# Matching a nanobody to a mixed surface on a Ruania YlxR protein

The site on this YlxR domain-containing protein from Ruania posed a problem of mixed chemistry. Acidic side chains, arginines and small hydrophobic patches lay close together on helices and neighbouring loops, so a binder had to bury nonpolar surface without stranding charges. All structures and outcomes here were computed, not measured.

Target sequence: MSLSGGPVRTCVGCRVRTSRSSLVRLVTDPASTEAGMVSVVVDPSTSALGRGAWVHPHPDCLDRAITRRAIARALRVPVSAEYSRVVEWFDQNTA

Starting nanobody (VHH): QVQLVESGGGLVQAGGSLRLSCAASGRSFRIYVIAWFRQAPGKEREFVAAVSRDGGTYYADSVKGRFTISRDNAKNTVFLQMNSLKPEDTAVYYCAARAGNDITNFDPKRYYWGQGTQVTVSS

Backbone model:
Amino acid sequence: MSLSGGPVRTCVGCRVRTSRSSLVRLVTDPASTEAGMVSVVVDPSTSALGRGAWVHPHPDCLDRAITRRAIARALRVPVSAEYSRVVEWFDQNTA
Amino acid sequence: QVQLVESGGGLVQAGGSLRLSCAASGRSFRIYVIAWFRQAPGKEREFVAAVSRDGGTYYADSVKGRFTISRDNAKNTVFLQMNSLKPEDTAVYYCAARAGNDITNFDPKRYYWGQGTQVTVSS
């Protein structure tokens, strides 16, 4: 039998702690902060340097995380941050 | 993904009023900035008005004082009240949605678009 104690993270949408492998990592696009507009993007490899926010790959968790400003808080970015690339990724990559 | 359906367009005499509606479905309305754009024949699509997730509003100078944008998050609907209409307001009006809260960036590539509704203002 196999038991896993691998790394865990909290989903910023629903606040449930779960396996990191069950979550999607969100990061700030560093090119966007130099242009004065902060964009949040998906980090599919989970290898980008810097702060990350973790969210279940479900539209409900993403939408809750956006409306509660939890992503902005976790990444320490302005409330004016834009999420269009994250939403597009979720629309294309989740059911 | 979000789907947007505009309604309320039509023919109206100069000085009259129309109220456009934009109904959203398929995704939570609450994550979007919603904007109205318009396109007259032979012209580029131009920004008209936007409303943030928190209810903040911004208007193009050409419509400020005449148009009012508002949103009803419970009904997943945004409205554009258009008063004191002029023939130059004649256009197809598009509802558009972008995830975020910044209403000063109007890059059309970042928006999901409705099909448009025709507004014709006769003199």

Numbering is sequential along each chain, not an antibody scheme. In the starting model, the binder's CDR1 lay against the target's Asp63, Ile66 and Asp91, CDR2 reached Arg69, and CDR3 ran along Tyr83 and Ser84. Each variant was made from the running best and compared with it, and every replacement was in the binder.

## 1. A99D and N105S

In CDR3, Ala99 made backbone hydrogen bonds with the target's Tyr83 and Ser84 and nestled against Tyr83 and Val87, while Asn105 leaned on the target's Met37. Per the model, binding moved downward, and the pair was dropped. No reliable pose emerged. A carboxylate may have been costly to bury at position 99, but neither replacement was isolated.

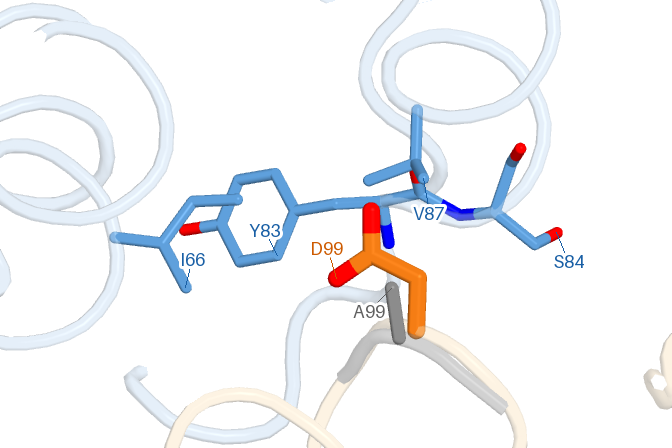
A99D laid onto the earlier pose near Ile66, Tyr83, Ser84 and Val87, with the old side chain gray, the new one orange and target residues blue. In every panel, a dashed line is a polar contact in that particular model; the discussion ignores those that don't recur across predictions.

## 2. G100R

Gly100, in CDR3, only grazed the target's Ala81, Glu82 and Tyr83. Predicted binding after G100R was sharply reduced, so glycine stayed. The model could not place the variant with confidence. Although the nearby glutamate offered an opposite charge, arginine was perhaps too long to fit beside this loop.

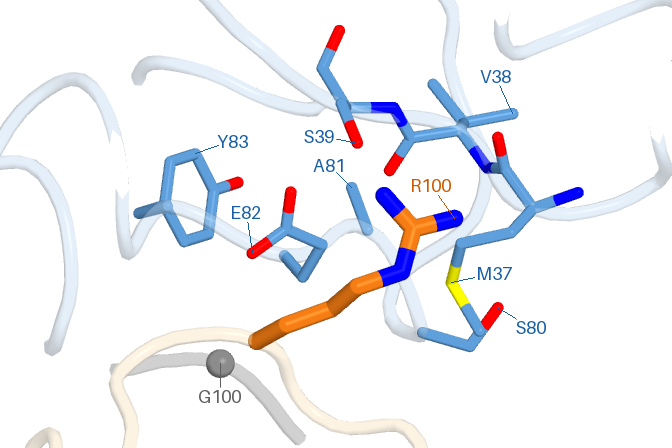
G100R laid onto the earlier pose near the target's Met37, Ala81, Glu82 and Tyr83.

## 3. A99K and D102M

Ala99 sat against the target's Tyr83 and Val87, and Asp102, also in CDR3, rested on the target's Met37. The two replacements badly hurt predicted binding and were discarded. The pose was uncertain. Lysine could have crowded the backbone pairing, though losing the acid at position 102 may also have mattered.

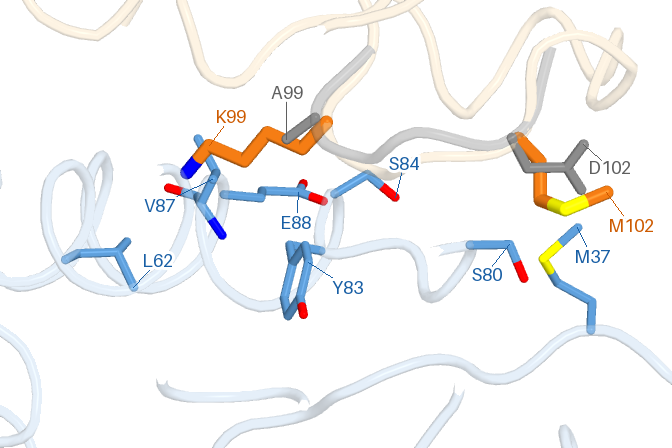
A99K and D102M laid onto the earlier pose near the target's Met37, Tyr83, Ser84 and Val87.

## 4. R27Y

Arg27, in CDR1, formed salt bridges with the target's Asp63 and Asp91. The R27Y variant's modelled grip was looser than before, and arginine was retained. No dependable pose resulted. A neutral tyrosine cannot form salt bridges, which probably left this acidic surface less well matched.

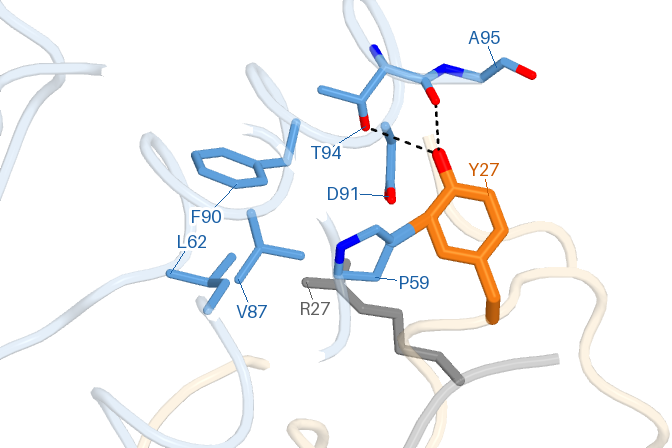
R27Y near the target's Leu62, Val87, Phe90 and Asp91.

## 5. R30N and R98P

Arg30 in CDR1 brushed the target's Thr67, and Arg98 in CDR3 brushed its Glu82 and Ser84. Versus the running best, this variant was predicted to be much the weaker binder, and it was set aside. Its placement was unresolved. Two positive charges had left an acid-rich interface, and proline may have distorted the backbone beside Ala99, but these effects could not be separated.

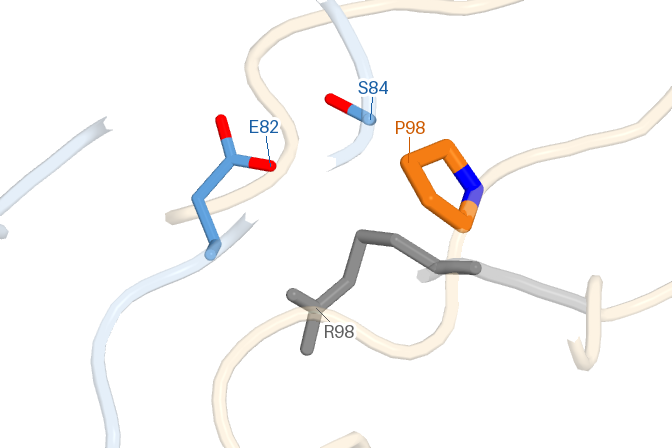
R98P near the target's Glu82 and Ser84.

## 6. D102F

The binder's Asp102 lay against the target's Met37. Computed binding fell with phenylalanine there, so aspartate remained. There was no trustworthy pose to inspect. Aromatic rings often pack well on methionine, so the loss suggested that this position preferred a smaller or charged side chain.

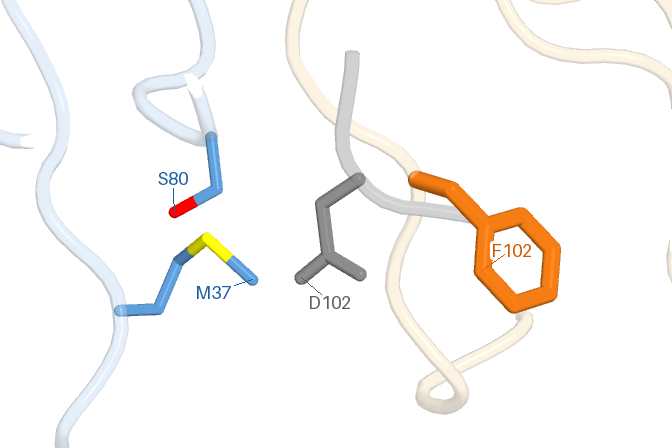
D102F laid onto the earlier pose near the target's Met37 and Ser80.

## 7. I31K

Ile31, in CDR1, packed against the target's Asp63 and Ile66. Predicted binding after I31K was essentially unchanged, and the running best stood. The pose shifted, setting Lys31 against the target's Leu62, Asp63 and Val87. The binder's Gln1 gained contact with Glu88 and its Arg27 with the Asp91 backbone, but Arg27 lost its salt bridge to Asp63 and Arg53 its hydrogen bond to Ile66. Lysine's hydrocarbon stem probably stood in for isoleucine, with gains and losses roughly cancelling.

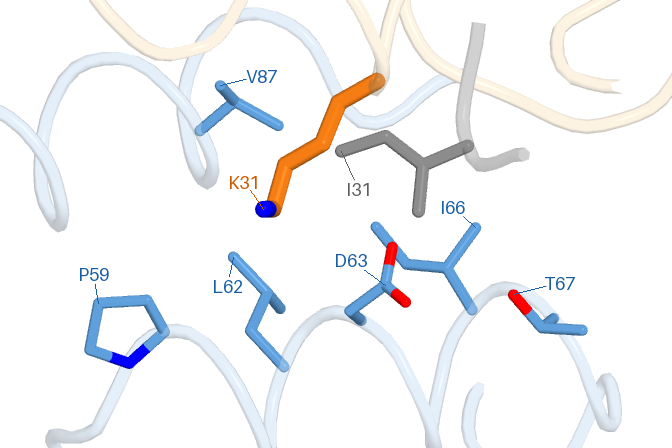
I31K near the target's Leu62, Asp63, Ile66 and Val87.

## 8. R110S

Arg110, in CDR3, lay against the target's Arg85, bringing like charges together. R110S did great harm to predicted binding and was not kept. The model found no convincing pose. Relief of repulsion should have helped, so arginine's packing or its support of the loop may have counted for more.

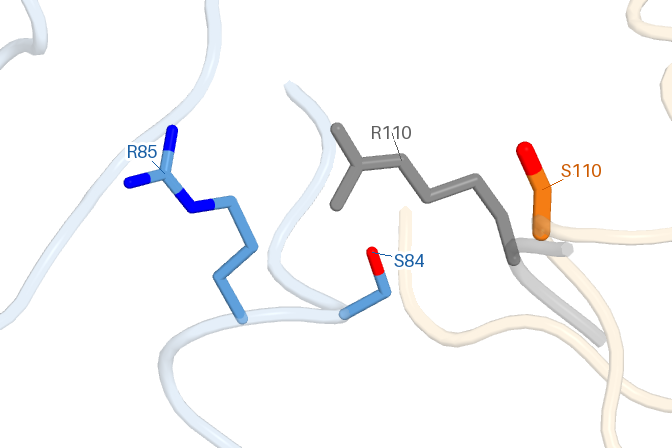
R110S laid onto the earlier pose near the target's Ser84 and Arg85.

## 9. A99W

Ala99's methyl group lay against the target's Tyr83 and Val87. With tryptophan there, the predicted grip was far looser, and alanine stayed. No pose could be trusted. Made alone, this replacement suggested that a large ring could not fit where the two backbones met.

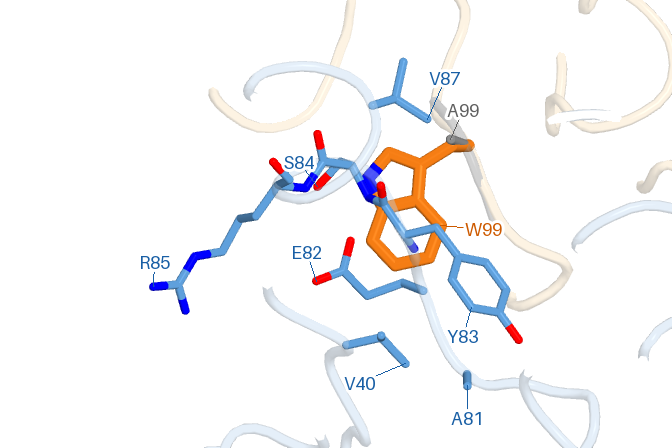
A99W laid onto the earlier pose near the target's Glu82, Tyr83, Ser84 and Val87.

## 10. R53D and A99Y

Arg53, in CDR2, hydrogen-bonded to the backbone of the target's Ile66, close to the like charge of Arg69. Ala99 paired with the target's Tyr83 and Ser84. The variant was expected to bind far more weakly and was abandoned. Its pose was indeterminate. Aspartate could not donate arginine's hydrogen bond and tyrosine added bulk, so either could have been responsible.

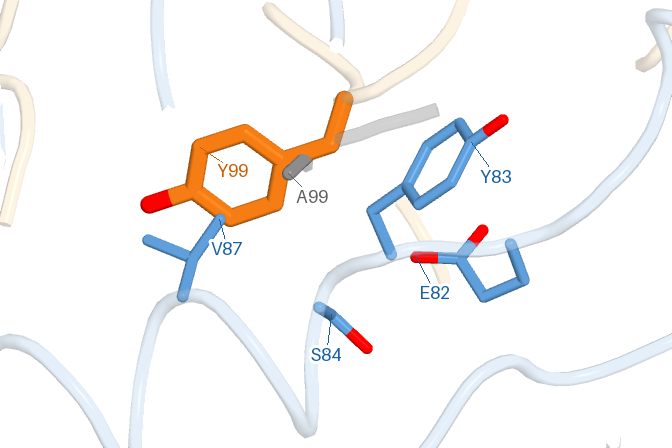
A99Y near the target's Glu82, Tyr83, Ser84 and Val87.

## 11. R110D

The binder's Arg110 was still touching the target's Arg85. With its charge reversed, modelled binding moved downward, and arginine was kept. No salt bridge could be confirmed in the uncertain pose. Serine and aspartate are both short, so arginine's reach may have been what each lacked.

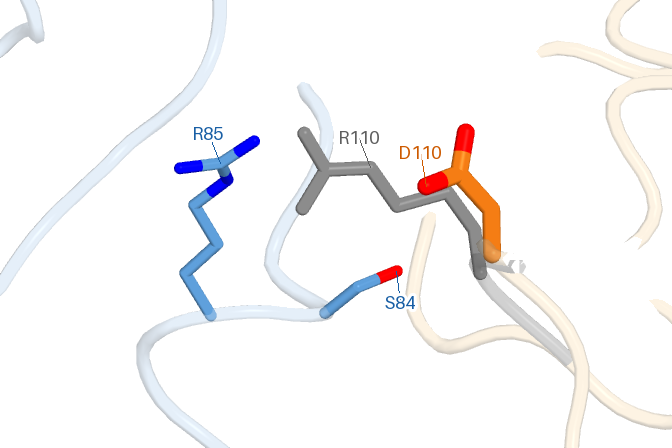
R110D near the target's Ser84 and Arg85.

## 12. G100V

The binder's Gly100 skimmed the target's Ala81, Glu82 and Tyr83. Predicted binding after G100V improved, and this variant became the running best. Val100 packed against Glu82 and the pose shifted. The binder's Arg27 traded both salt bridges for hydrogen bonds involving backbone, at Asp91 and Ala95. Its Gln1 gained a backbone hydrogen bond to Glu88, while its Ser28 left Asp63. Compact valine probably filled space that arginine overran, and may have stiffened the loop.

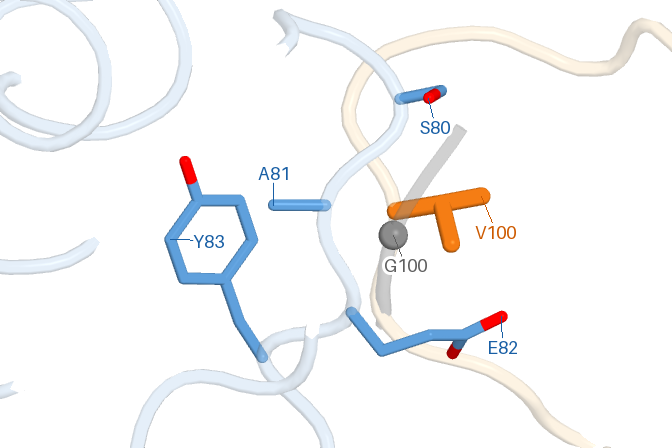
G100V near the target's Ser80, Ala81, Glu82 and Tyr83.

## 13. F29Y

Phe29, in CDR1, had no lasting contact with the target. F29Y hurt predicted binding and was not carried forward. Tyr29 made no steady contact either, so the interface offered no explanation. Phenylalanine here often packs into a nanobody's core, where an added hydroxyl might unsettle CDR1.

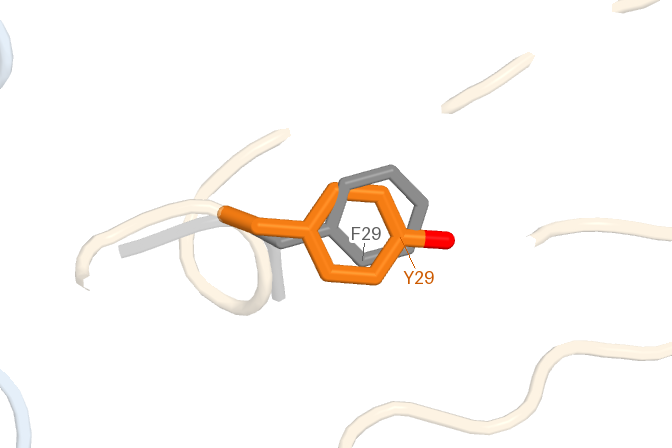
F29Y, with no target residue close enough to be drawn.

## 14. N101T

In the running best, CDR3's Asn101 only lightly touched the target's Ile66, Thr67, Arg69 and Val79. The N101T variant's computed grip was tighter, and threonine joined Val100 in the new running best. Thr101 hydrogen-bonded to the Ile66 backbone and packed on Ile66 and Arg69, although the binder's Arg27 lost its bond to Ala95. A hydroxyl paired with a methyl group seemed to suit this partly polar, partly greasy spot.

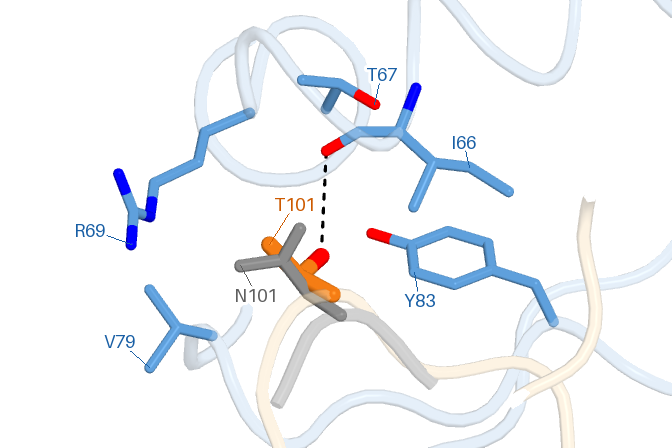
N101T near the target's Ile66, Thr67, Arg69 and Val79.

## 15. A99Y

The binder's Ala99 still hydrogen-bonded through its backbone to the target's Tyr83 and Ser84, and packed on both. Versus the running best, the tyrosine variant was predicted to be far weaker and was rejected. It had no credible pose. Every larger residue tried here had accompanied a loss, consistent with room for little more than a methyl group.

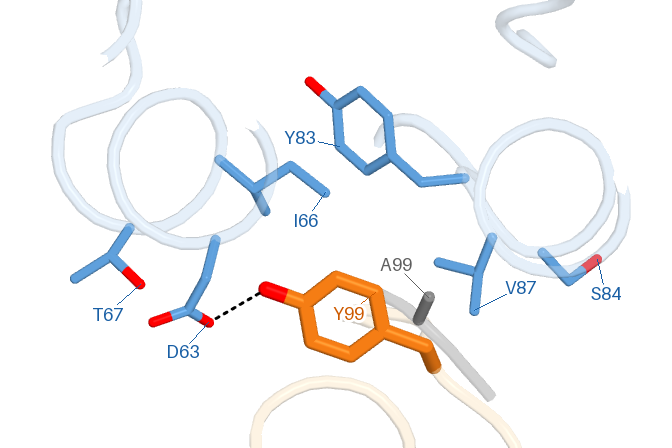
A99Y near the target's Ile66, Tyr83, Ser84 and Val87.

## 16. I31L and D102E

The binder's Ile31 now rested on the target's Pro59, Leu62, Asp63 and Val87, and its Asp102 formed a salt bridge with Arg69. Per the model, binding moved upward, and both replacements entered the running best. Leu31 kept all those contacts but Pro59, while Glu102 kept the bridge and added packing on the target's Val79. The binder's Arg27 regained its bond to Ala95, though its Gln1 and Thr101 lost some packing. Glutamate's reach or leucine's shape may have helped, but neither was tested alone.

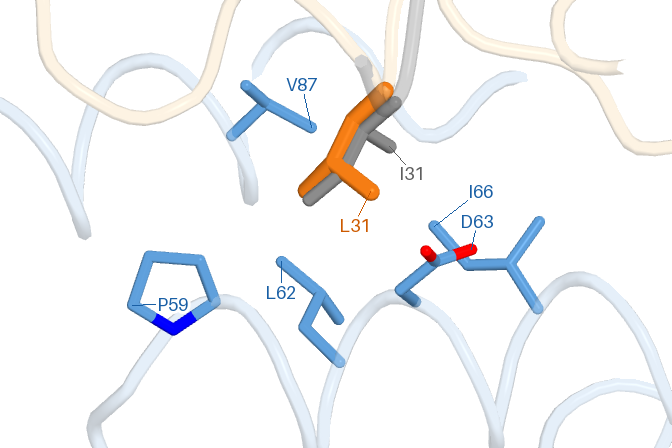
I31L near the target's Pro59, Leu62, Asp63 and Val87.

## 17. F29Y and L31F

The binder's Phe29 stood clear of the target, while its Leu31 packed on Leu62, Asp63 and Val87. Predicted binding was greatly reduced, and both replacements were dropped. Tyr29 stayed clear, and Phe31 added contact with the target's Pro59. The binder's Arg30 and Thr104 gained contacts, but its Gln1 and Arg27 lost backbone hydrogen bonds to Glu88 and Asp91. The two changes together may have displaced CDR1.

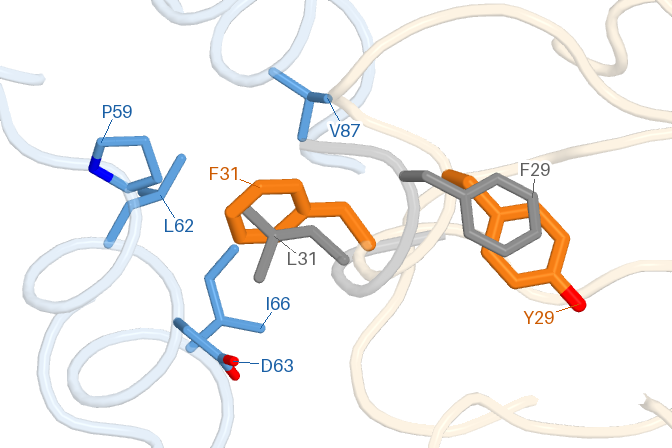
L31F and F29Y, with the target's Pro59, Leu62, Asp63 and Val87.

## 18. F29Y

The binder's Phe29 still had no regular partner on the target. On this background F29Y hurt predicted binding, and phenylalanine remained. Tyr29 gained no partner, and the binder's Arg27 lost its bond to the target's Ala95 backbone, suggesting an indirect effect on CDR1. The loss was milder than with L31F included, implying that Phe31 had added to it.

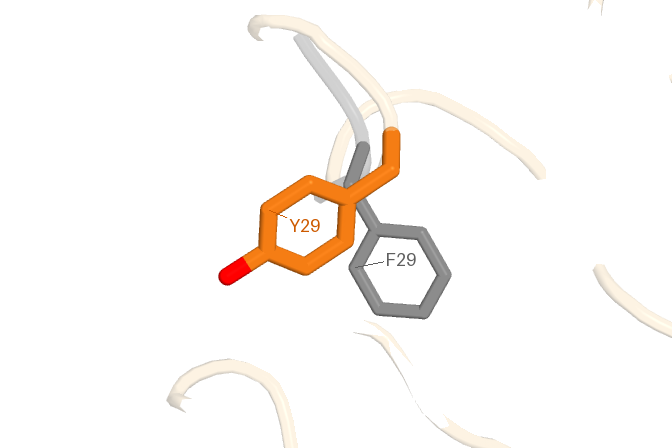
F29Y, with no target residue near enough to appear.

## 19. L31F and Y58Q

The binder's Leu31 lay on the target's Leu62, Asp63 and Val87, while Tyr58 in CDR2 made no consistent contact. The variant's predicted grip was looser, and neither replacement was kept. Phe31 again reached Pro59, and Gln58 remained out of steady contact. The binder's Thr101 regained packing on Arg69, but its Arg27, Ser28 and Glu102 lost contacts with Ala95, Asp91 and Val79, respectively. The ring may have pushed CDR1 aside, though Y58Q could have contributed.

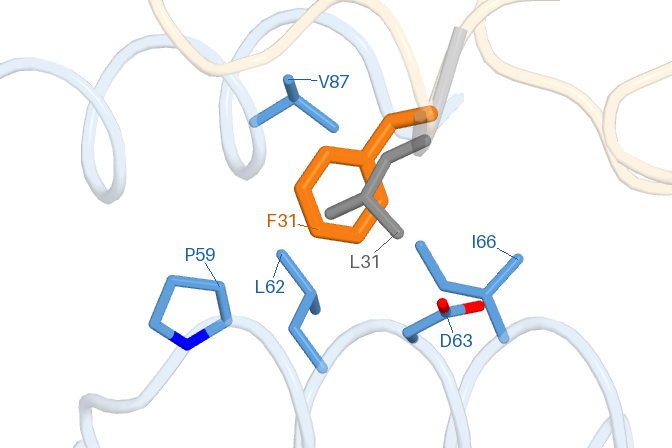
L31F near the target's Pro59, Leu62, Asp63 and Val87.

## What the predictions favor

The overall best was variant 16, carrying I31L, G100V, N101T and D102E. It was predicted to bind far better than the starting design, with a confidently modelled interface.

Final sequence: QVQLVESGGGLVQAGGSLRLSCAASGRSFRLYVIAWFRQAPGKEREFVAAVSRDGGTYYADSVKGRFTISRDNAKNTVFLQMNSLKPEDTAVYYCAARAVTEITNFDPKRYYWGQGTQVTVSS

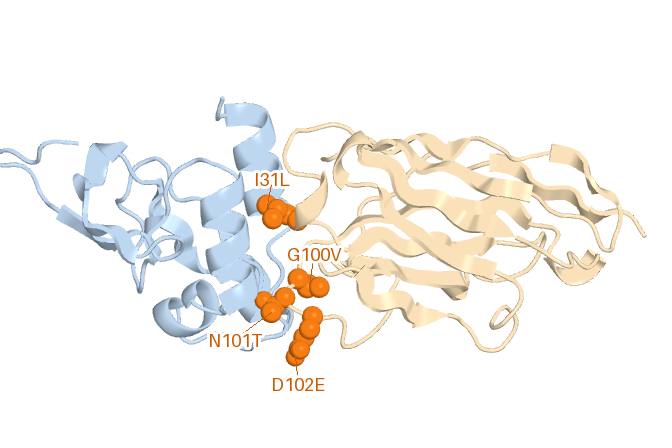
The final complex, with the target pale blue, the binder pale orange and the side chains that differ from the start as orange spheres.

The predictions favored a closely fitted CDR3. The binder needed a small alanine at 99 to pair with the target's Tyr83 and Ser84, a compact valine at 100 against Glu82, and threonine at 101 to bond to Ile66 and pack on Val79. An acid at 102 suited the target's Arg69. In CDR1, a nonaromatic chain at 31, here leucine, covered the target's Leu62 and Val87.

Binder arginines matched the surrounding acids. Arg30 bridged to the target's Asp60 and Asp63, Arg53 to Asp63, and Arg98 and Arg110 to Glu82, while Arg27 hydrogen-bonded to Asp91, Thr94 and Ala95. Only Arg27 and Arg110 were tested individually. Arg110's final pairing showed how an apparent charge clash in an early pose could mislead.

The predictions argued against bulk or charge at binder position 99, arginine at 100, phenylalanine at 102 and tyrosine at 29, and against short side chains at 110. Less certainly, because it was never tried alone, they also disfavored phenylalanine at 31.